Student: The target is an EthD domain-containing protein from Sphingomonas, with the sequence MTHYRFLVESKPLPGREADYHAWYDGRHMQDLLQLPGAYQAQRFAVVGAPDSDSPAFFMIVDYETDDLSALLAEIETRSSSGAMPSSDALDRGSIKVTILEARARAA

The starting design is a 78-residue minibinder: DKEEVYEEFEEKRERLERLVEEFEYARKYSKDREEFDRAQEAVRAQAREILEFIRKYDIEYSEDFKLFLAYYLIMFAV

Modelled complex:
Amino acid sequence: MTHYRFLVESKPLPGREADYHAWYDGRHMQDLLQLPGAYQAQRFAVVGAPDSDSPAFFMIVDYETDDLSALLAEIETRSSSGAMPSSDALDRGSIKVTILEARARAA
Amino acid sequence: DKEEVYEEFEEKRERLERLVEEFEYARKYSKDREEFDRAQEAVRAQAREILEFIRKYDIEYSEDFKLFLAYYLIMFAV
Repeated sequence: MTHYRFLVESKPLPGREADYHAWYDGRHMQDLLQLPGAYQAQRFAVVGAPDSDSPAFFMIVDYETDDLSALLAEIETRSSSGAMPSSDALDRGSIKVTILEARARAA
Repeated sequence: DKEEVYEEFEEKRERLERLVEEFEYARKYSKDREEFDRAQEAVRAQAREILEFIRKYDIEYSEDFKLFLAYYLIMFAV
């Protein structure tokens, strides 16, 4: 089993912040947690950042899997079928993803 | 034929790379939402086709391409 963490940065569209958070917190996180091997998900706001017209938000979701390509295929299937809907309050051009593989774990 | 399968895989991989270049250009410069959505869907459809091909023929592919493919599939879903 390999432990992957997806680190996702994205922004709401201006004026759509409440809709973006409602979708993320109320639907999207649960959809990601339904995928095979899901371990946890957590959202974050930036602490101490300067005021910005369009602040970014961060999310981690963790998976344990032997077969990354099968996980990717399932993500694609649920996304394209509408089983894991997106939001029109999400600024799609703002999305940044980092794929992390676990190295050392402190006991 | 094994050689023909890997030649077809290479063609699919090259097409994906061209579509990704078009998508990244659209993401950075386009103000037309429909143009952006078409570019995204083109990458998404090609990536899906490649995943199906990899699984069907048990294709061996590089770690670099694995991560490249993963990045775009995840980005479009999150």

Tutor: All the structures and outcomes here are computational predictions, and none has been tested by experiment.

Student: Does L51F reduce the binder's predicted affinity for the target?

Tutor: No, predicted affinity seems steady. L51, in the binder's second helix, rests against the target's L72 and A73, whereas phenylalanine touches only A73. The larger hydrophobic group apparently fits but adds nothing useful, so the starting sequence remains the working design.

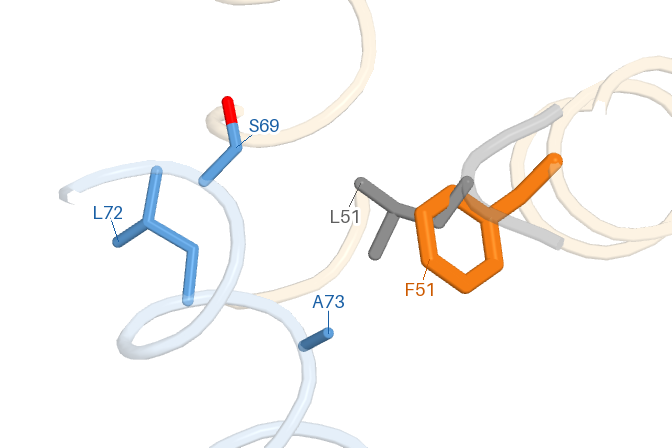
L51F beside the target's S69, L72 and A73, with the old side chain in gray, the new one in orange and target residues in blue. The close-ups each come from a single predicted structure, whose polar contacts are dashed; the discussion ignores those that don't recur across predictions.

Student: Assume K66Y and L73F are introduced together. Is binding predicted to drop?

Tutor: No, it's predicted to stay level. Both sit in the binder's third helix. K66 lies against the target's L68, while tyrosine meets S69 and L72 and hydrogen-bonds to the S69 backbone. The binder's L73 touches the target's L72 and E76, and phenylalanine keeps only E76. Gains and losses may cancel, though the two changes can't be judged separately. Neither is kept.

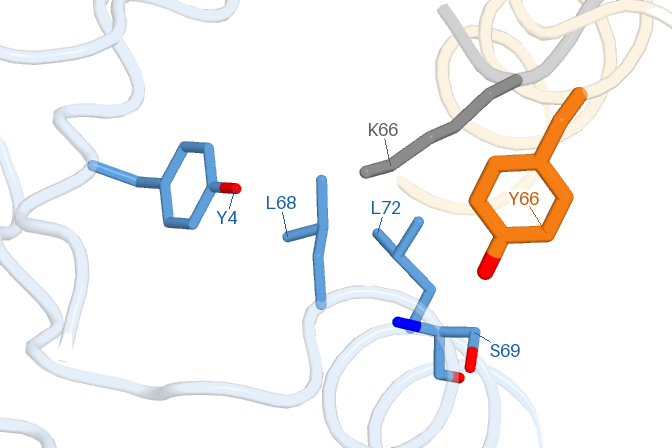
K66Y with the target's Y4, L68, S69 and L72.

Student: What's the likely effect of Y72P?

Tutor: Likely a loss in binding. The binder's Y72 has no stable contact with the target, yet with proline there the model cannot place the binder reliably. Proline lacks the backbone NH that a helix needs for hydrogen bonding, so it probably distorts the third helix, which presents many of the contacting residues. The change is dropped.

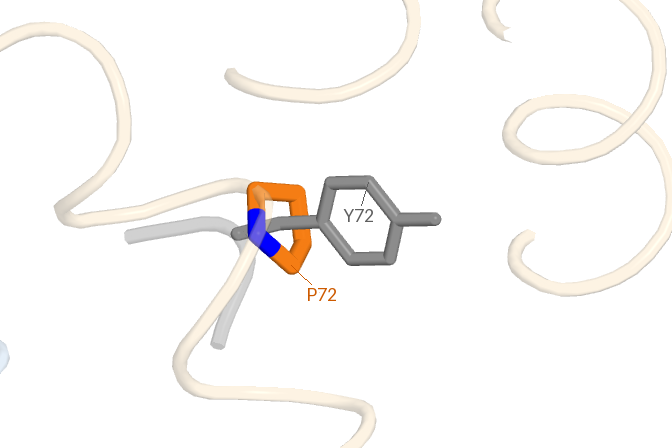
Y72P, with no target residue near enough to be drawn.

Student: Does the D64A variant outperform the working design in predicted binding?

Tutor: No, they perform alike. Neither aspartate nor alanine at this position in the binder's third helix makes a lasting contact with the target. Some contacts shift farther along the helix, without net benefit. The negative charge seems dispensable, and the working design stays as it is.

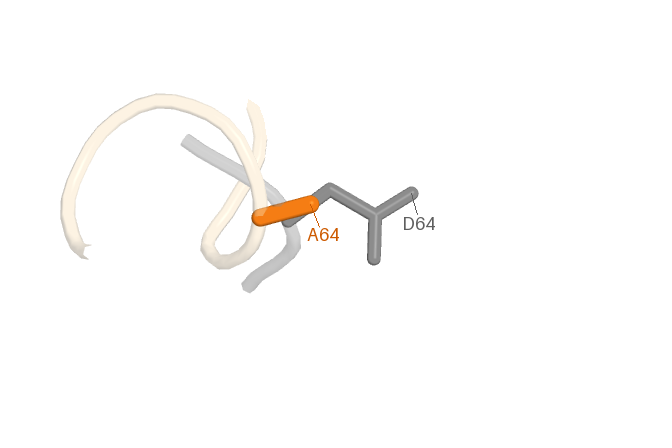
D64A, with no target residue close enough to show.

Student: Where does V78L fall in the predictions: stronger binder, weaker binder, or no change?

Tutor: No change. V78, the binder's C-terminal residue, touches the target's V8 and hydrogen-bonds through its backbone to H28. Leucine keeps these, reaches the target's F6 and V97, and adds a backbone hydrogen bond to Y24. Elsewhere, the binder's R44 loses its salt bridge to the target's E76. A richer set of local contacts doesn't guarantee a better design, and valine stays.

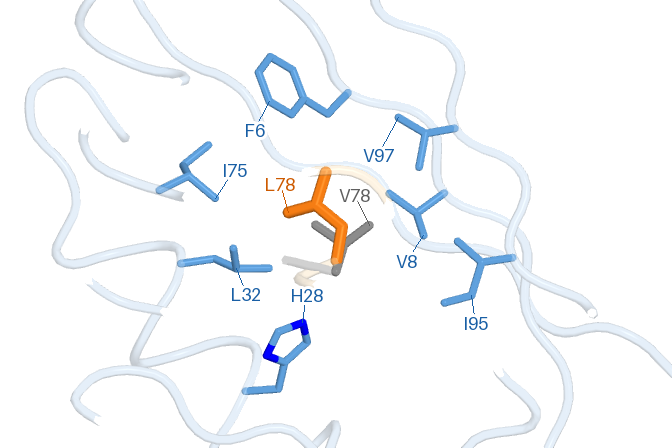
V78L among the target's F6, V8, H28 and V97.

Student: Does V78A lower the predicted affinity?

Tutor: No, predicted affinity seems to increase greatly. Alanine gives up the target's V8 and touches I95 instead. It keeps the backbone hydrogen bond to the target's H28, and the binder's neighboring A77 now makes one to H28 too. Since valine and leucine fare alike, I'd infer that a small side chain lets the chain end settle where its backbone can best engage the target. V78A enters the working design.

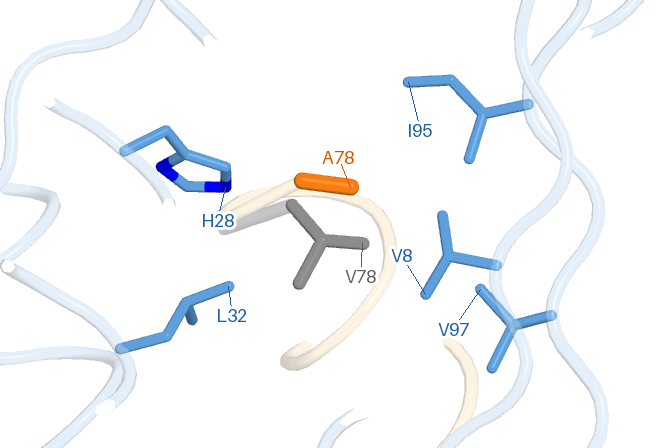
V78A near the target's V8, H28 and I95.

Student: Suppose E11R is added. Is binding predicted to fall?

Tutor: No, it's predicted to hold level. Position 11 is in the binder's first helix, and neither side chain engages the target consistently. Reversing a charge this far from the interface appears to matter little, so E11 remains.

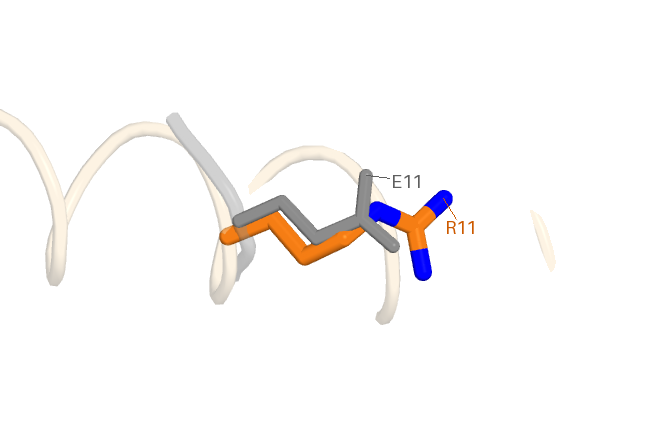
E11R, with no target residue within drawing range.

Student: What is A70Y likely to do?

Tutor: Likely cause a large loss in binding. A70, in the binder's third helix, sits against the target's L72. Tyrosine touches both L72 and A73, but the binder shifts its position. The binder's R44 loses its hydrogen bond to the target's S79, and its L51 leaves the target's A73. There is probably too little room for a ring between these surfaces, so it displaces the binder. Alanine is retained.

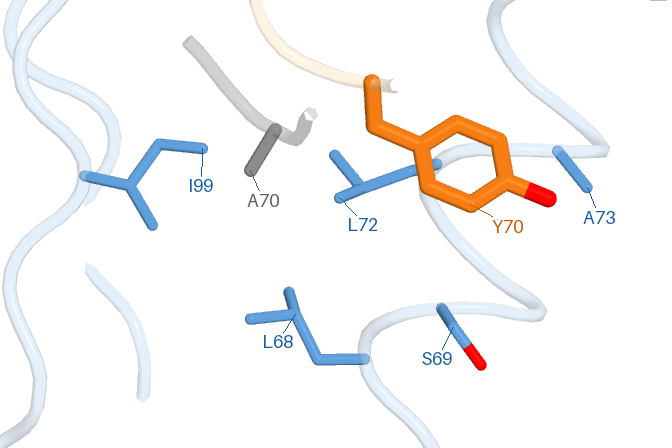
A70Y against the target's L68, S69, L72 and A73.

Student: Is the I50T variant predicted to bind better than the working design?

Tutor: No, they come out alike. Position 50, in the binder's second helix, has no persistent target contact as isoleucine or threonine. A few contacts appear elsewhere, including a salt bridge from the binder's R55 to the target's D67, but they bring no overall gain. The change isn't carried forward.

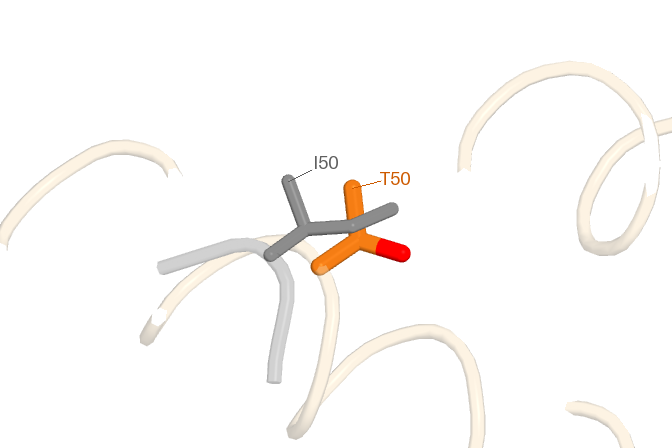
I50T, with no target residue near enough to appear.

Student: Sort R27A with Y71L by its prediction: stronger binder, weaker binder, or no change.

Tutor: A much weaker binder. In the working design, R27 in the first helix lies against the target's G93 and hydrogen-bonds to the backbone of I95. The binder's Y71, in the third helix, covers the target's V97. With both replaced, the model finds no trustworthy binding arrangement. Alanine can't supply arginine's hydrogen bond, and leucine offers less surface than tyrosine, but either or both could be responsible. Both changes are discarded.

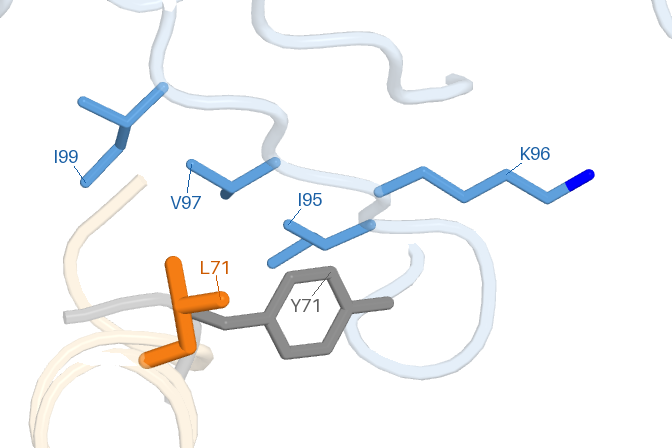
Y71L beside the target's I95, K96, V97 and I99.

Student: Does I74H reduce the predicted affinity?

Tutor: No, predicted affinity seems to increase. I74, in the binder's third helix, nestles among the target's F6, L72, V97 and I99. Histidine keeps F6 and trades the others for the target's Y63, which it both touches and hydrogen-bonds to. This patch is mostly hydrophobic, but a tyrosine offers a polar hydroxyl, and a compact ring able to pair with it plausibly suits the spot. The binder's Y61 and E63 also gain hydrogen bonds to the target's S69 and Y4, respectively. I74H joins V78A in the working design.

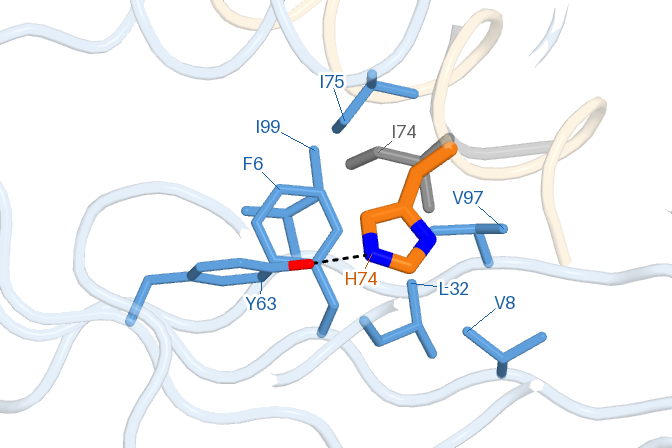
I74H among the target's F6, Y63, V97 and I99.

Student: If L51V is introduced, is binding predicted to drop?

Tutor: No, it's predicted to stay about the same. The binder's L51 now contacts the target's L72, while valine meets A73 and E76 instead. Together with the earlier phenylalanine result, this suggests that the position tolerates hydrophobic side chains of several sizes. Leucine stays.

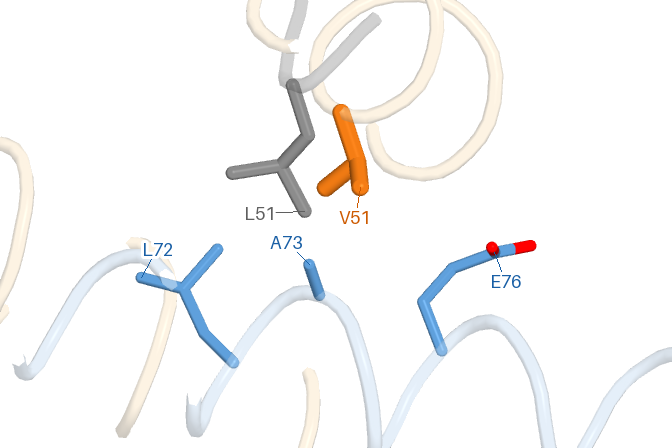
L51V next to the target's L72, A73 and E76.

Student: What's the likely effect of F36Y together with H74R?

Tutor: Likely a large loss in binding. F36, in the binder's second helix, leans on the target's R92 and G93, and the binder's H74 engages the target's F6 and Y63. The variant has no dependable predicted placement, so there are no new contacts to compare. A long, charged arginine in a largely hydrophobic patch is a reasonable suspect, but tyrosine's added hydroxyl can't be ruled out. Neither change is adopted.

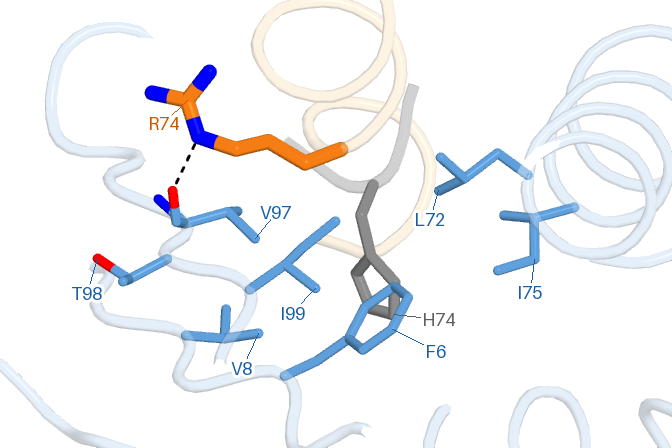
H74R with the target's F6, V8, V97 and I99.

Student: Does the H74V variant beat the working design in predicted binding?

Tutor: No, it underperforms. Valine touches the target's F6, V97 and I99, much as isoleucine does, but loses the contact and hydrogen bond with Y63. The binder's A78 also loses a backbone hydrogen bond to the target's Y24. Both aliphatic residues trail histidine, which supports the inference that reaching Y63 is worth more than hydrophobic contact alone. H74 is kept.

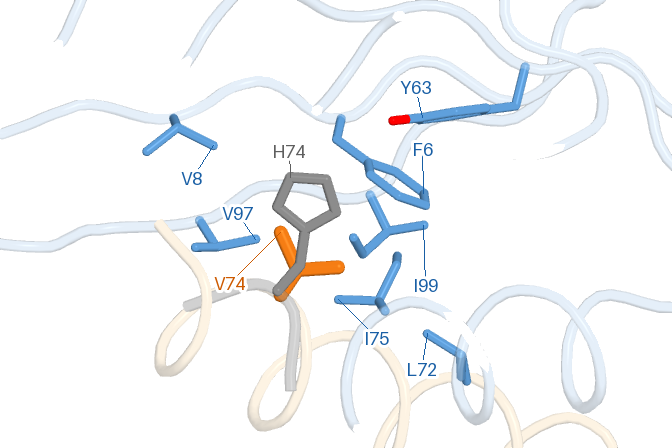
H74V among the target's F6, Y63, V97 and I99.

Student: Which bin does the prediction put A77G in: stronger, weaker, or no change?

Tutor: Weaker, by a wide margin. A77, at the end of the binder's third helix, hydrogen-bonds through its backbone to the target's H28. With glycine, the model is no longer sure how the binder sits. Glycine has the same backbone atoms, so that contact alone doesn't explain the result. Its flexibility may let the helix end fray, and losing the methyl group may leave a gap. The working design keeps alanine.

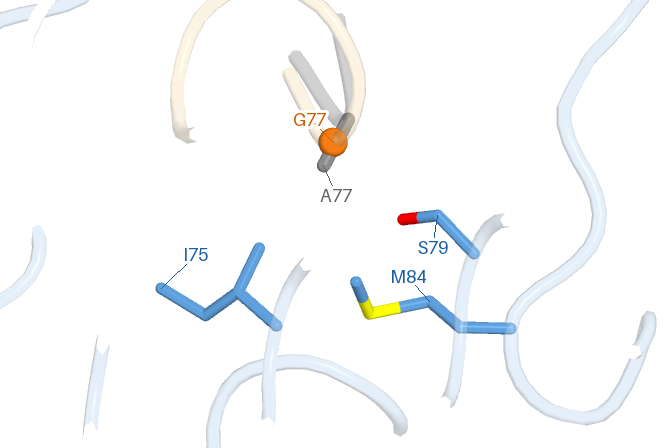
A77G near the target's I75, S79 and M84.

Student: Do R48Y and A77I together reduce the predicted affinity?

Tutor: No, predicted affinity seems to rise. R48, in the binder's second helix, touches the target's E76 and forms a salt bridge with it. Tyrosine still lies against E76 and hydrogen-bonds to the target's S79, while the binder's R55 takes up a salt bridge with E76. At binder position 77, isoleucine preserves the backbone bond to the target's H28 and reaches I75 and M84, plausibly filling hydrophobic space that alanine leaves open. Neither change can be credited alone, and both are carried forward.

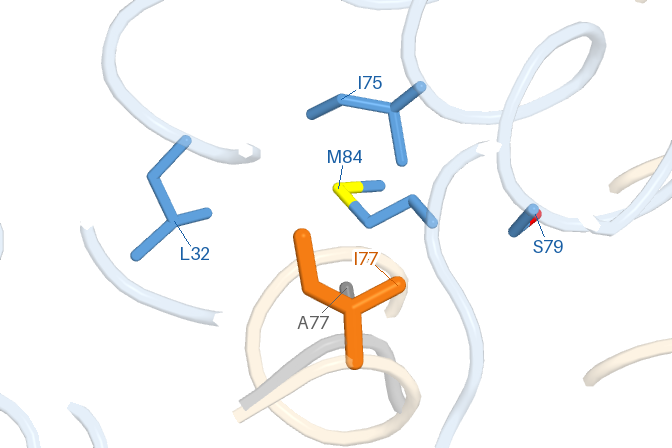
A77I with the target's L32, I75, S79 and M84.

Student: Which design is best overall?

Tutor: The one combining R48Y, I74H, A77I and V78A. It has a confidently modelled interface and is predicted to bind far better than the starting design. Its sequence is DKEEVYEEFEEKRERLERLVEEFEYARKYSKDREEFDRAQEAVRAQAYEILEFIRKYDIEYSEDFKLFLAYYLHMFIA

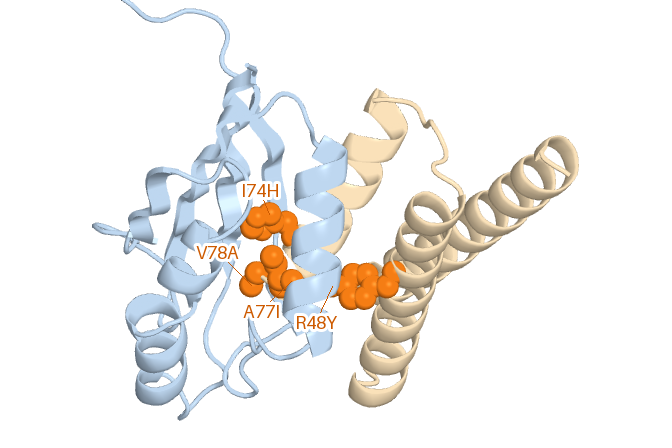
The whole final complex, with the target in pale blue, the binder in pale orange and the side chains that differ from the start as orange spheres.

Student: So what does this target want from a binder?

Tutor: The predictions favor an intact third helix whose end offers backbone hydrogen bonds to the target's Y24 and H28. They prefer a small alanine at binder position 78, and histidine at 74 to meet the target's F6 and Y63. Position 70 favors alanine over a bulky ring. Isoleucine at 77, against the target's I75 and M84, and tyrosine at 48, against E76 and S79, are favored as a pair.

Around that core, the best design keeps R27 bonded to the target's I95 backbone, F36 against the target's R92 and G93, and Y71 over the target's V97, though none is tested alone. Binder position 51 accepts various hydrophobic residues, and the changes at 11, 50 and 64 make little difference.

The predictions argue against proline at binder position 72, tyrosine at 70, glycine at 77 and a return to an aliphatic residue at 74. They also disfavor R27A combined with Y71L, and F36Y combined with H74R.